Side-chain recognition between a minibinder and a Paenibacillaceae regulator

A phenylalanine projected from a helix of the target, a regulator protein from Paenibacillaceae or possibly one domain of it, with a methionine, an arginine and several loops nearby. A helical minibinder of 73 residues lay across this site. Structures and outcomes alike were computed rather than measured, with each mutation judged by how its predicted interface was rated.

Target sequence: MARLLIVDDAAFTRRMLTDMLSGQHEICGEASNGLEAIEQYKRLKPDIVTMDITMPVMHGIEAMREILNYDEEAKVLILSAIGHRQKVLEAMQTGASDFVIKPFQKEQILDAVSRLV

Starting binder sequence: SEIDRVFARLYELYQRLYAGDASVFQQLRDLADRYPDDPEIYELVSSAYDEVEEEGRENNPELYREAQRIRNQ

The two are predicted to dock like this:
């Protein structure tokens, strides 16, 4: 069981991830933008952050960079869509722990999270 | 509950959009119109629409143009 921070500007996506993950893990917080994500990370000290980079890239990747500057052991799981290969590569080079491509099933996201526990 | 049923429908529509089904945008609009006074449902439908429109913009120009057409109705 891990403590998860879910970062996405879409209420639908945050609800979807919560429904998929809360049976196995604790959703300790949510954030709807990069600044809020940094603030919530520092306050909650989650085990894993899910970060949807389908949003405007500078906010998501920049927020991840700031989180990693704050805590170099931070574990960030990137969520992305097909066709965002360059954004995924940039996120992994910046220090993301792993990524999952949309659309995903519950098993895929649970497996990715469990590999980072 | 009614919001649980709406969410299940949104999830199905979301997956169909990623498969390239442009009819999803009209169905999202129709779903939101069914619950005009429920802010939770409106927010869920709105955020689903915006996310899939953005995905279309980057990866499927035809889907993106259809999303814009429906938005402007």

The binder met the target with its first and third helices. Each trial altered the baseline, meaning the best design up to that point.

The first trial changed binder glutamate 51, in the third helix, to valine. The glutamate had hydrogen-bonded to target Thr13 and formed a salt bridge with Lys102, while lying close to the negative Asp8. The variant ranked far better and became the baseline. Val51 rested against target Phe12, as binder Leu44 now did. Relief of charge repulsion and added nonpolar contact probably outweighed the lost polar bonds.

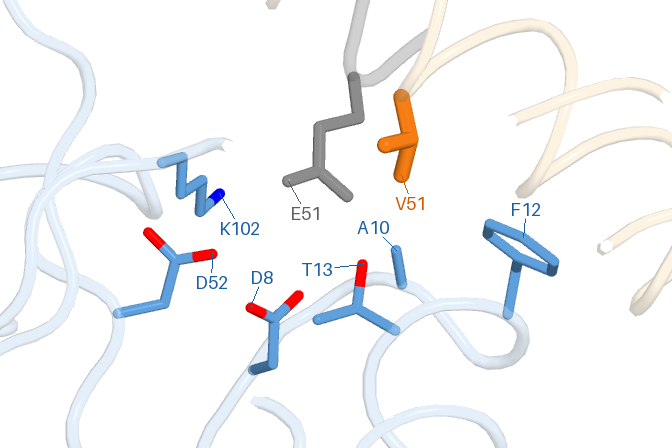
Glutamate 51 (gray) to valine (orange), with target residues including Asp8, Phe12, Thr13 and Lys102 in blue. In every panel, a dashed line is a polar contact in that particular model; some don't hold up in repeat predictions, and the text doesn't count them.

One turn along, binder glutamate 54, which only grazed target Thr54, was changed to methionine. The ranking hardly moved, and the glutamate was kept. Methionine made equally little contact with Thr54. Elsewhere, binder Asn59 reached target Ile82, while binder Val51 parted from Phe12.

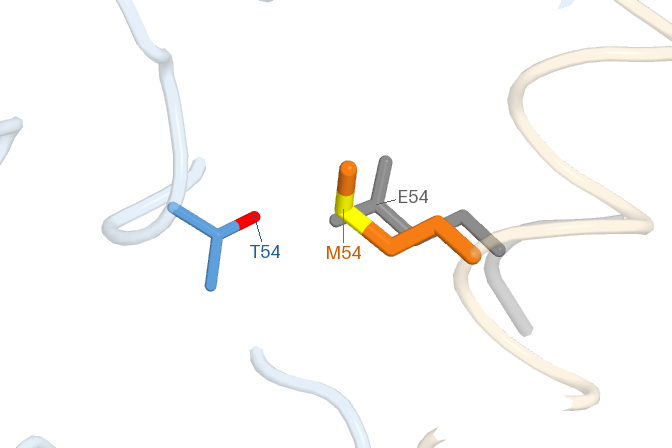
Glutamate 54 to methionine, beside target Thr54.

The next mutation was glutamate 55 to tyrosine, replacing a binder residue that lay against target Lys102 in a salt bridge. The modelled interface improved, and the tyrosine was carried forward. It settled on target Pro103. Aromatic rings pair well with proline, and this contact may have been worth more than an exposed ion pair.

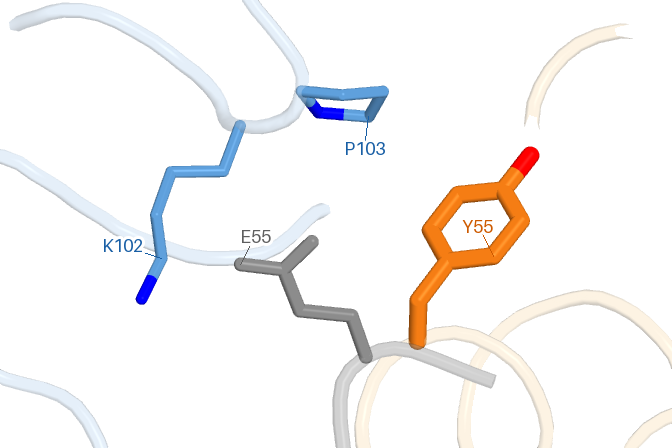
Glutamate 55 to tyrosine, with target Lys102 and Pro103.

In the binder's first helix, tyrosine 18 was changed to phenylalanine. The tyrosine had touched target Pro103 and hydrogen-bonded to its backbone. This variant scored level with the baseline and was set aside. Phe18 contacted Pro103 and Gln105, while binder Tyr14 gained a hydrogen bond to the backbone of target Phe104, binder Glu54 a salt bridge to Lys102, and binder Asn59 a contact with Ile82. Either the hydroxyl mattered little or these gains offset its loss.

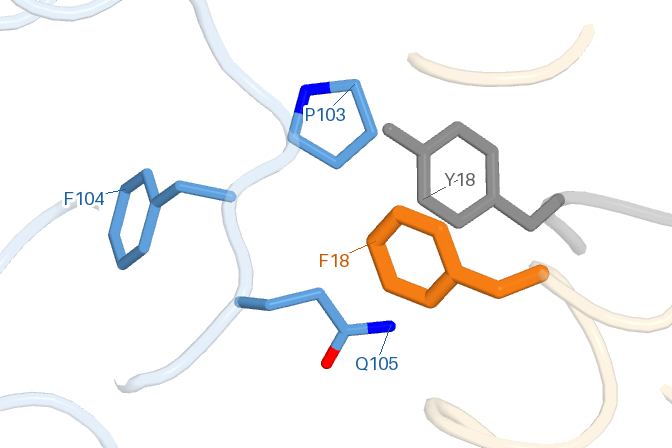
Tyrosine 18 to phenylalanine, with target Pro103, Phe104 and Gln105.

Another trial combined tyrosine 18 to leucine, again opposite target Pro103, with proline 36 to arginine, in a binder loop with no lasting target contact. The pair was expected to enhance affinity, and both entered the baseline. Leu18 still met Pro103, and Arg36 found no partner. A hydrogen bond at position 18 thus seemed dispensable, but the contacts did not explain the gain or show which mutation supplied it.

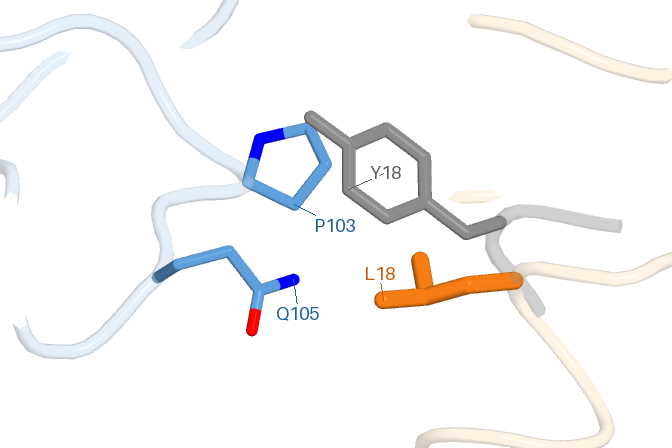
Tyrosine 18 to leucine, with target Pro103 and Gln105.

Binder tyrosine 11 to methionine was then tried with valine 51 to alanine. Tyr11, in the first helix, had covered target Met16 and Met20, and Val51 had touched Phe12. The design ranked worse and was dropped. Met11 lay on Phe12 and Met16, but Ala51 scarcely reached Phe12, and binder Tyr14 lost Met16. Alanine was possibly too small for its place, although its effect was not isolated.

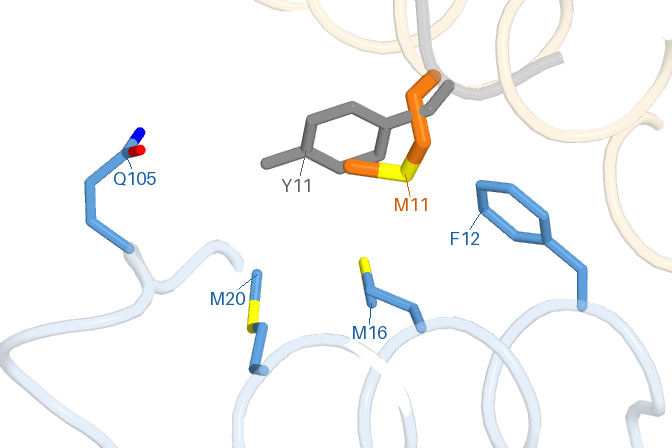
Tyrosine 11 to methionine, with target Phe12, Met16 and Met20.

Tyrosine 14 to valine altered a first-helix residue that spanned target Phe12 and Met16. The modelled interface deteriorated, so Tyr14 stayed. Valine reached only Phe12, and contacts were also lost between binder Phe7 and target Asp19 and between binder Val51 and Phe12. The short, branched side chain probably covered too little of this nonpolar patch.

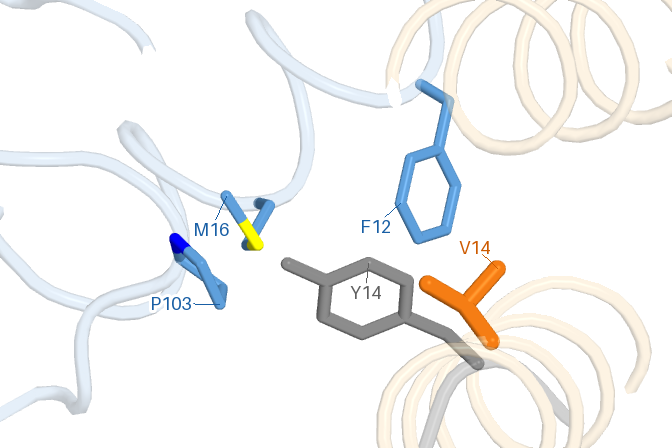
Tyrosine 14 to valine, with target Phe12, Met16 and Pro103.

The following trial joined tyrosine 11 to methionine with valine 52 to methionine and glutamate 58 to aspartate. Binder Tyr11 had lain on target Met16 and Met20; in the third helix, Val52 had lacked a regular partner and Glu58 had hydrogen-bonded to target His84. The combination scored above the baseline and replaced it. Both methionines reached Phe12, Met11 also touched Met16, and Asp58 merely brushed target Ala81, Ile82 and His84. Fuller enclosure of Phe12 was a plausible cause, though no single mutation could be credited. Met11 had now appeared in both a loss and a gain, so its companions evidently mattered.

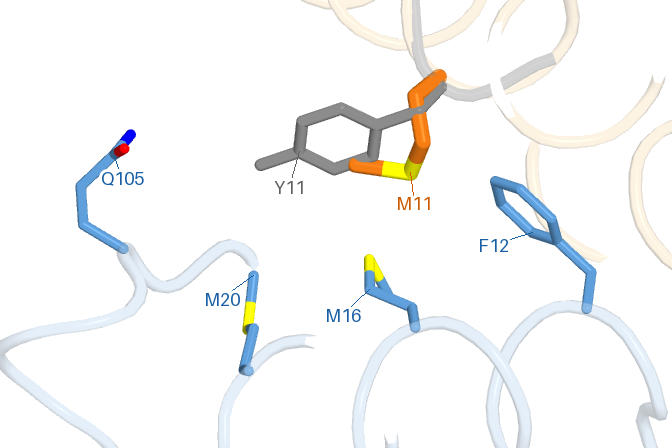
Tyrosine 11 to methionine, near target Phe12, Met16, Met20 and Gln105.

Tyrosine 14 to methionine was paired with alanine 48 to leucine. These binder residues had touched target Phe12 from the first and third helices respectively, and Tyr14 had also met Met16. The variant ranked far worse and was discarded. It could not be placed reliably on the target, leaving its contacts unknown. Leucine may have filled space that Phe12 needed, though losing the tyrosine ring could also have contributed.

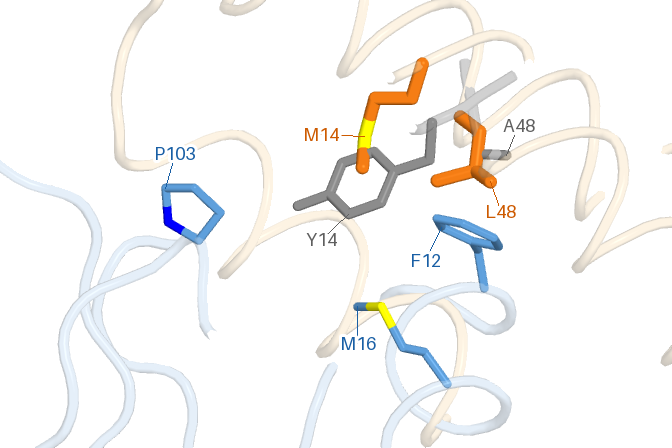
Tyrosine 14 to methionine and alanine 48 to leucine, overlaid on the baseline pose with target Phe12, Met16 and Pro103.

Next came tyrosine 55 to valine, aspartate 58 to glutamine and leucine 63 to glutamine. Binder Tyr55 had rested on target Pro103, Asp58 had skimmed the loop around target Ile82, and Leu63, in the fourth helix, had made no consistent contact. Together the mutations were expected to reduce affinity, and none was kept. Gln58 engaged Ile82, but neither Val55 nor Gln63 held the target, and binder Ser47 lost its hydrogen bond to the backbone of target Ala11. Reduced cover of Pro103 was a likely cost.

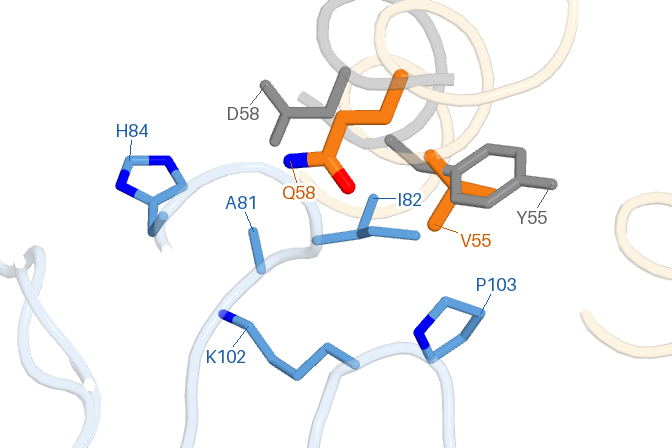
Aspartate 58 to glutamine and tyrosine 55 to valine, with target Ile82, His84 and Pro103.

Within the binder's third helix, methionine 52 to arginine accompanied tyrosine 55 to leucine and asparagine 59 to phenylalanine. The original residues had touched target Phe12, Pro103 and, faintly, Ile82, respectively. This design scored far below the baseline, which stood. Leu55 retained Pro103, but Arg52 and Phe59 had no stable partners, and the binder shifted. Its Tyr14 gained contact with Pro103 and a hydrogen bond to the Phe104 backbone, its Ser47 and Val51 lost their packing against Ala11 and Phe12, and its Arg71 approached the like-charged target Arg115. Replacing a nonpolar neighbor of Phe12 with a charge may have helped unseat it.

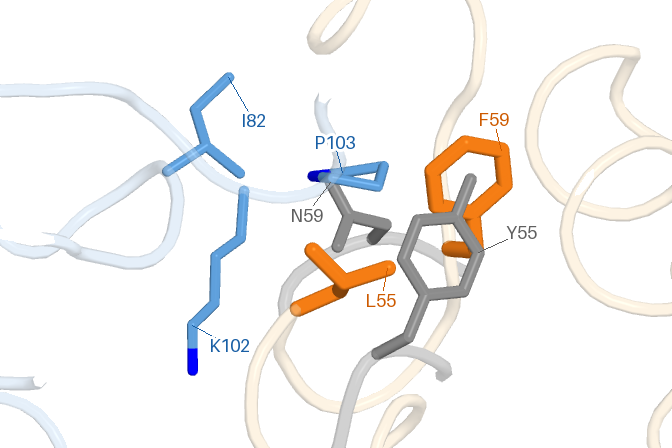
Tyrosine 55 to leucine and asparagine 59 to phenylalanine, with target Ile82, Lys102 and Pro103.

Glutamine 27 to glutamate was tested with aspartate 58 to glutamate. Gln27, in the binder's second helix, had no persistent target contact, and Asp58 had only glancing ones. Predicted affinity was essentially unchanged, and the baseline remained. Glu58 leaned on target Ala81, while Glu27 stayed unengaged. The length of the acidic side chain at position 58 appeared to matter little.

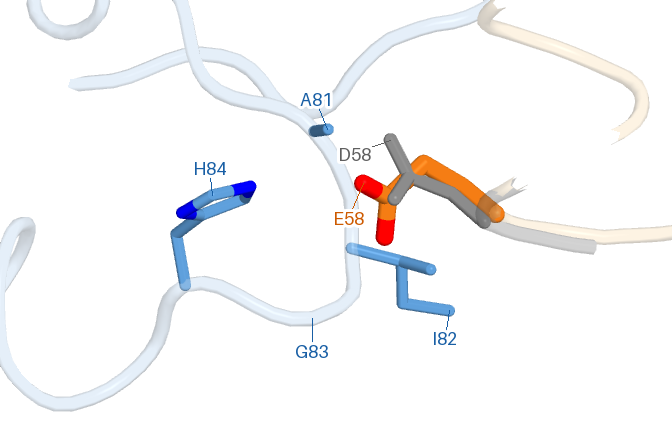
Aspartate 58 to glutamate, with target Ala81, Ile82, Gly83 and His84.

A further trial combined tyrosine 14 to tryptophan with alanine 48 to tyrosine. Both original binder residues had bordered target Phe12, with Tyr14 extending to Met16. The modelled interface deteriorated sharply, and neither mutation was kept. No dependable arrangement of the complex emerged from which to read contacts. Crowding of Phe12 by a larger residue 48 would fit both this result and the earlier one with leucine, but position 14 had changed each time as well.

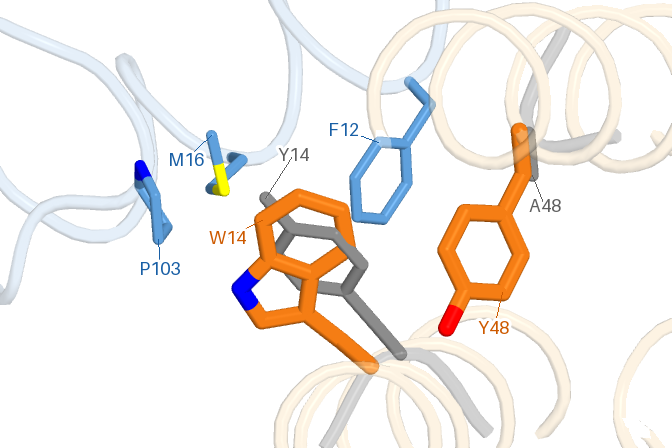
Tyrosine 14 to tryptophan and alanine 48 to tyrosine, overlaid on the baseline pose with target Phe12, Met16 and Pro103.

Binder phenylalanine 7 was changed to glutamate. From the first helix, its ring had lain across target Phe12, Arg15, Met16 and Asp19. The mutation ranked worse and was not retained. Glu7 lay against Arg15 and formed a salt bridge with it, but sat near the negative Asp19. Binder Leu44 gained Arg15, and binder Glu43 lost Ala11. The new ion pair apparently could not repay the repulsion and the missing aromatic surface.

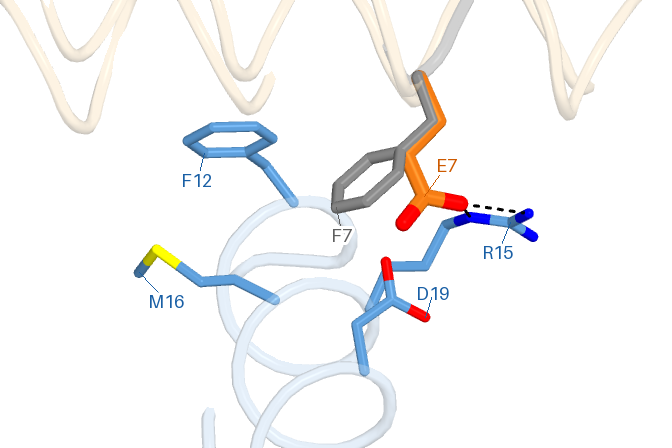
Phenylalanine 7 to glutamate, with target Phe12, Arg15, Met16 and Asp19.

Valine 51 to leucine came with aspartate 58 to glycine. Binder Val51 had pressed against target Phe12, and Asp58 had lightly touched target Ala81, Ile82 and His84. The variant scored below the baseline and was set aside. Leu51 only grazed Phe12, Thr13 and Met16, Gly58 hardly reached Ile82, and binder Ser47 lost its packing against Ala11. Leucine, like alanine before it, may have fitted less snugly than valine, and glycine may have loosened the helix.

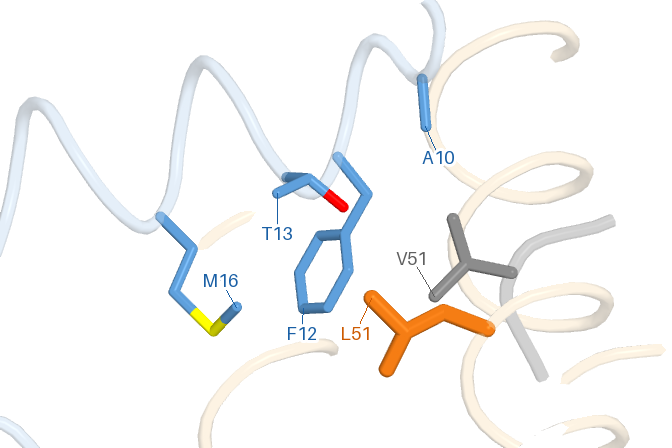
Valine 51 to leucine, with target Ala10, Phe12, Thr13 and Met16.

Phenylalanine 7 to isoleucine, leucine 10 to tyrosine and serine 47 to tyrosine were made together. In the binder's first helix, Phe7 had covered target Phe12, Arg15, Met16 and Asp19, and Leu10 had touched Phe12. In the third, Ser47 had sat against target Ala10 and Ala11 and hydrogen-bonded to the backbone of Ala11 and Phe12. The set was expected to reduce affinity greatly and was dropped. The binder's placement was too uncertain to assign contacts. Two added rings may have overfilled the site, and tyrosine probably could not reproduce the serine's close backbone bonds.

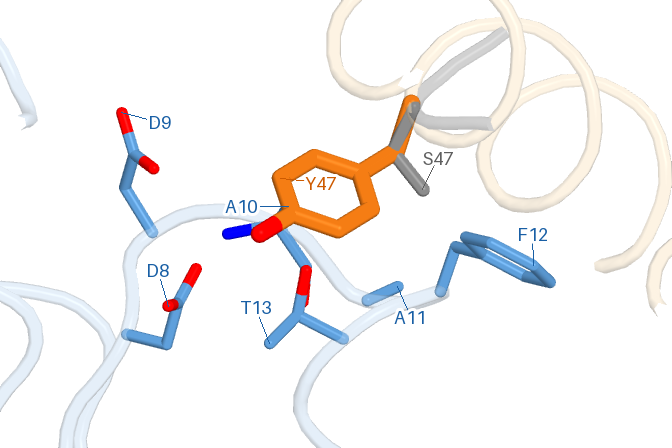
Serine 47 to tyrosine, overlaid on the baseline pose with target residues Asp8 through Thr13.

The best design overall came from the eighth trial. It differed from the start by Met11, Leu18, Arg36, Val51, Met52, Tyr55 and Asp58, ranked far better, and had a confidently predicted interface.

Final binder sequence: SEIDRVFARLMELYQRLLAGDASVFQQLRDLADRYRDDPEIYELVSSAYDVMEEYGRDNNPELYREAQRIRNQ

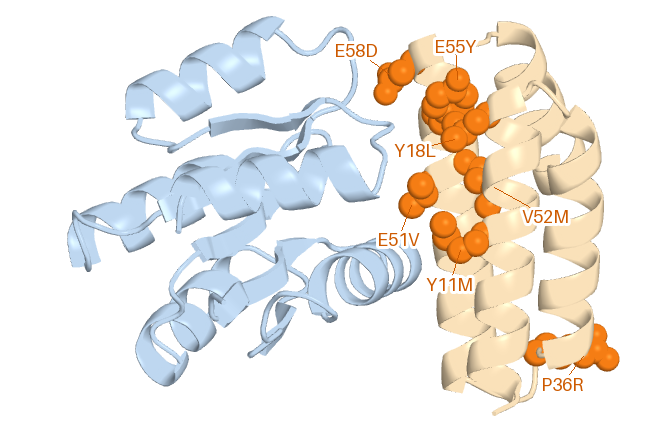
The whole final complex, with the target in pale blue, the binder in pale orange and the side chains that differ from the start as orange spheres.

The predictions favored, above all, a close-fitting nonpolar pocket around target Phe12. Binder Phe7, Leu10, Met11 and Tyr14 formed one wall, with all but Leu10 also covering target Met16, and Leu44, Ala48, Val51 and Met52 formed the other. The clearest single preferences were for valine at 51, aromatic rings at 7 and 14, and tyrosine at 55, which joined binder Leu18 on target Pro103. Polar contacts came from binder Ser47 on the target backbone and binder Asp4 paired with target Arg15. The predictions disfavored glutamate at 7 or 51, where it lay near a target aspartate, even when it made a salt bridge. Less certainly, because the mutations came in groups, they also argued against bulky side chains at 47 and 48, a smaller or larger replacement for Val51, and arginine at 52.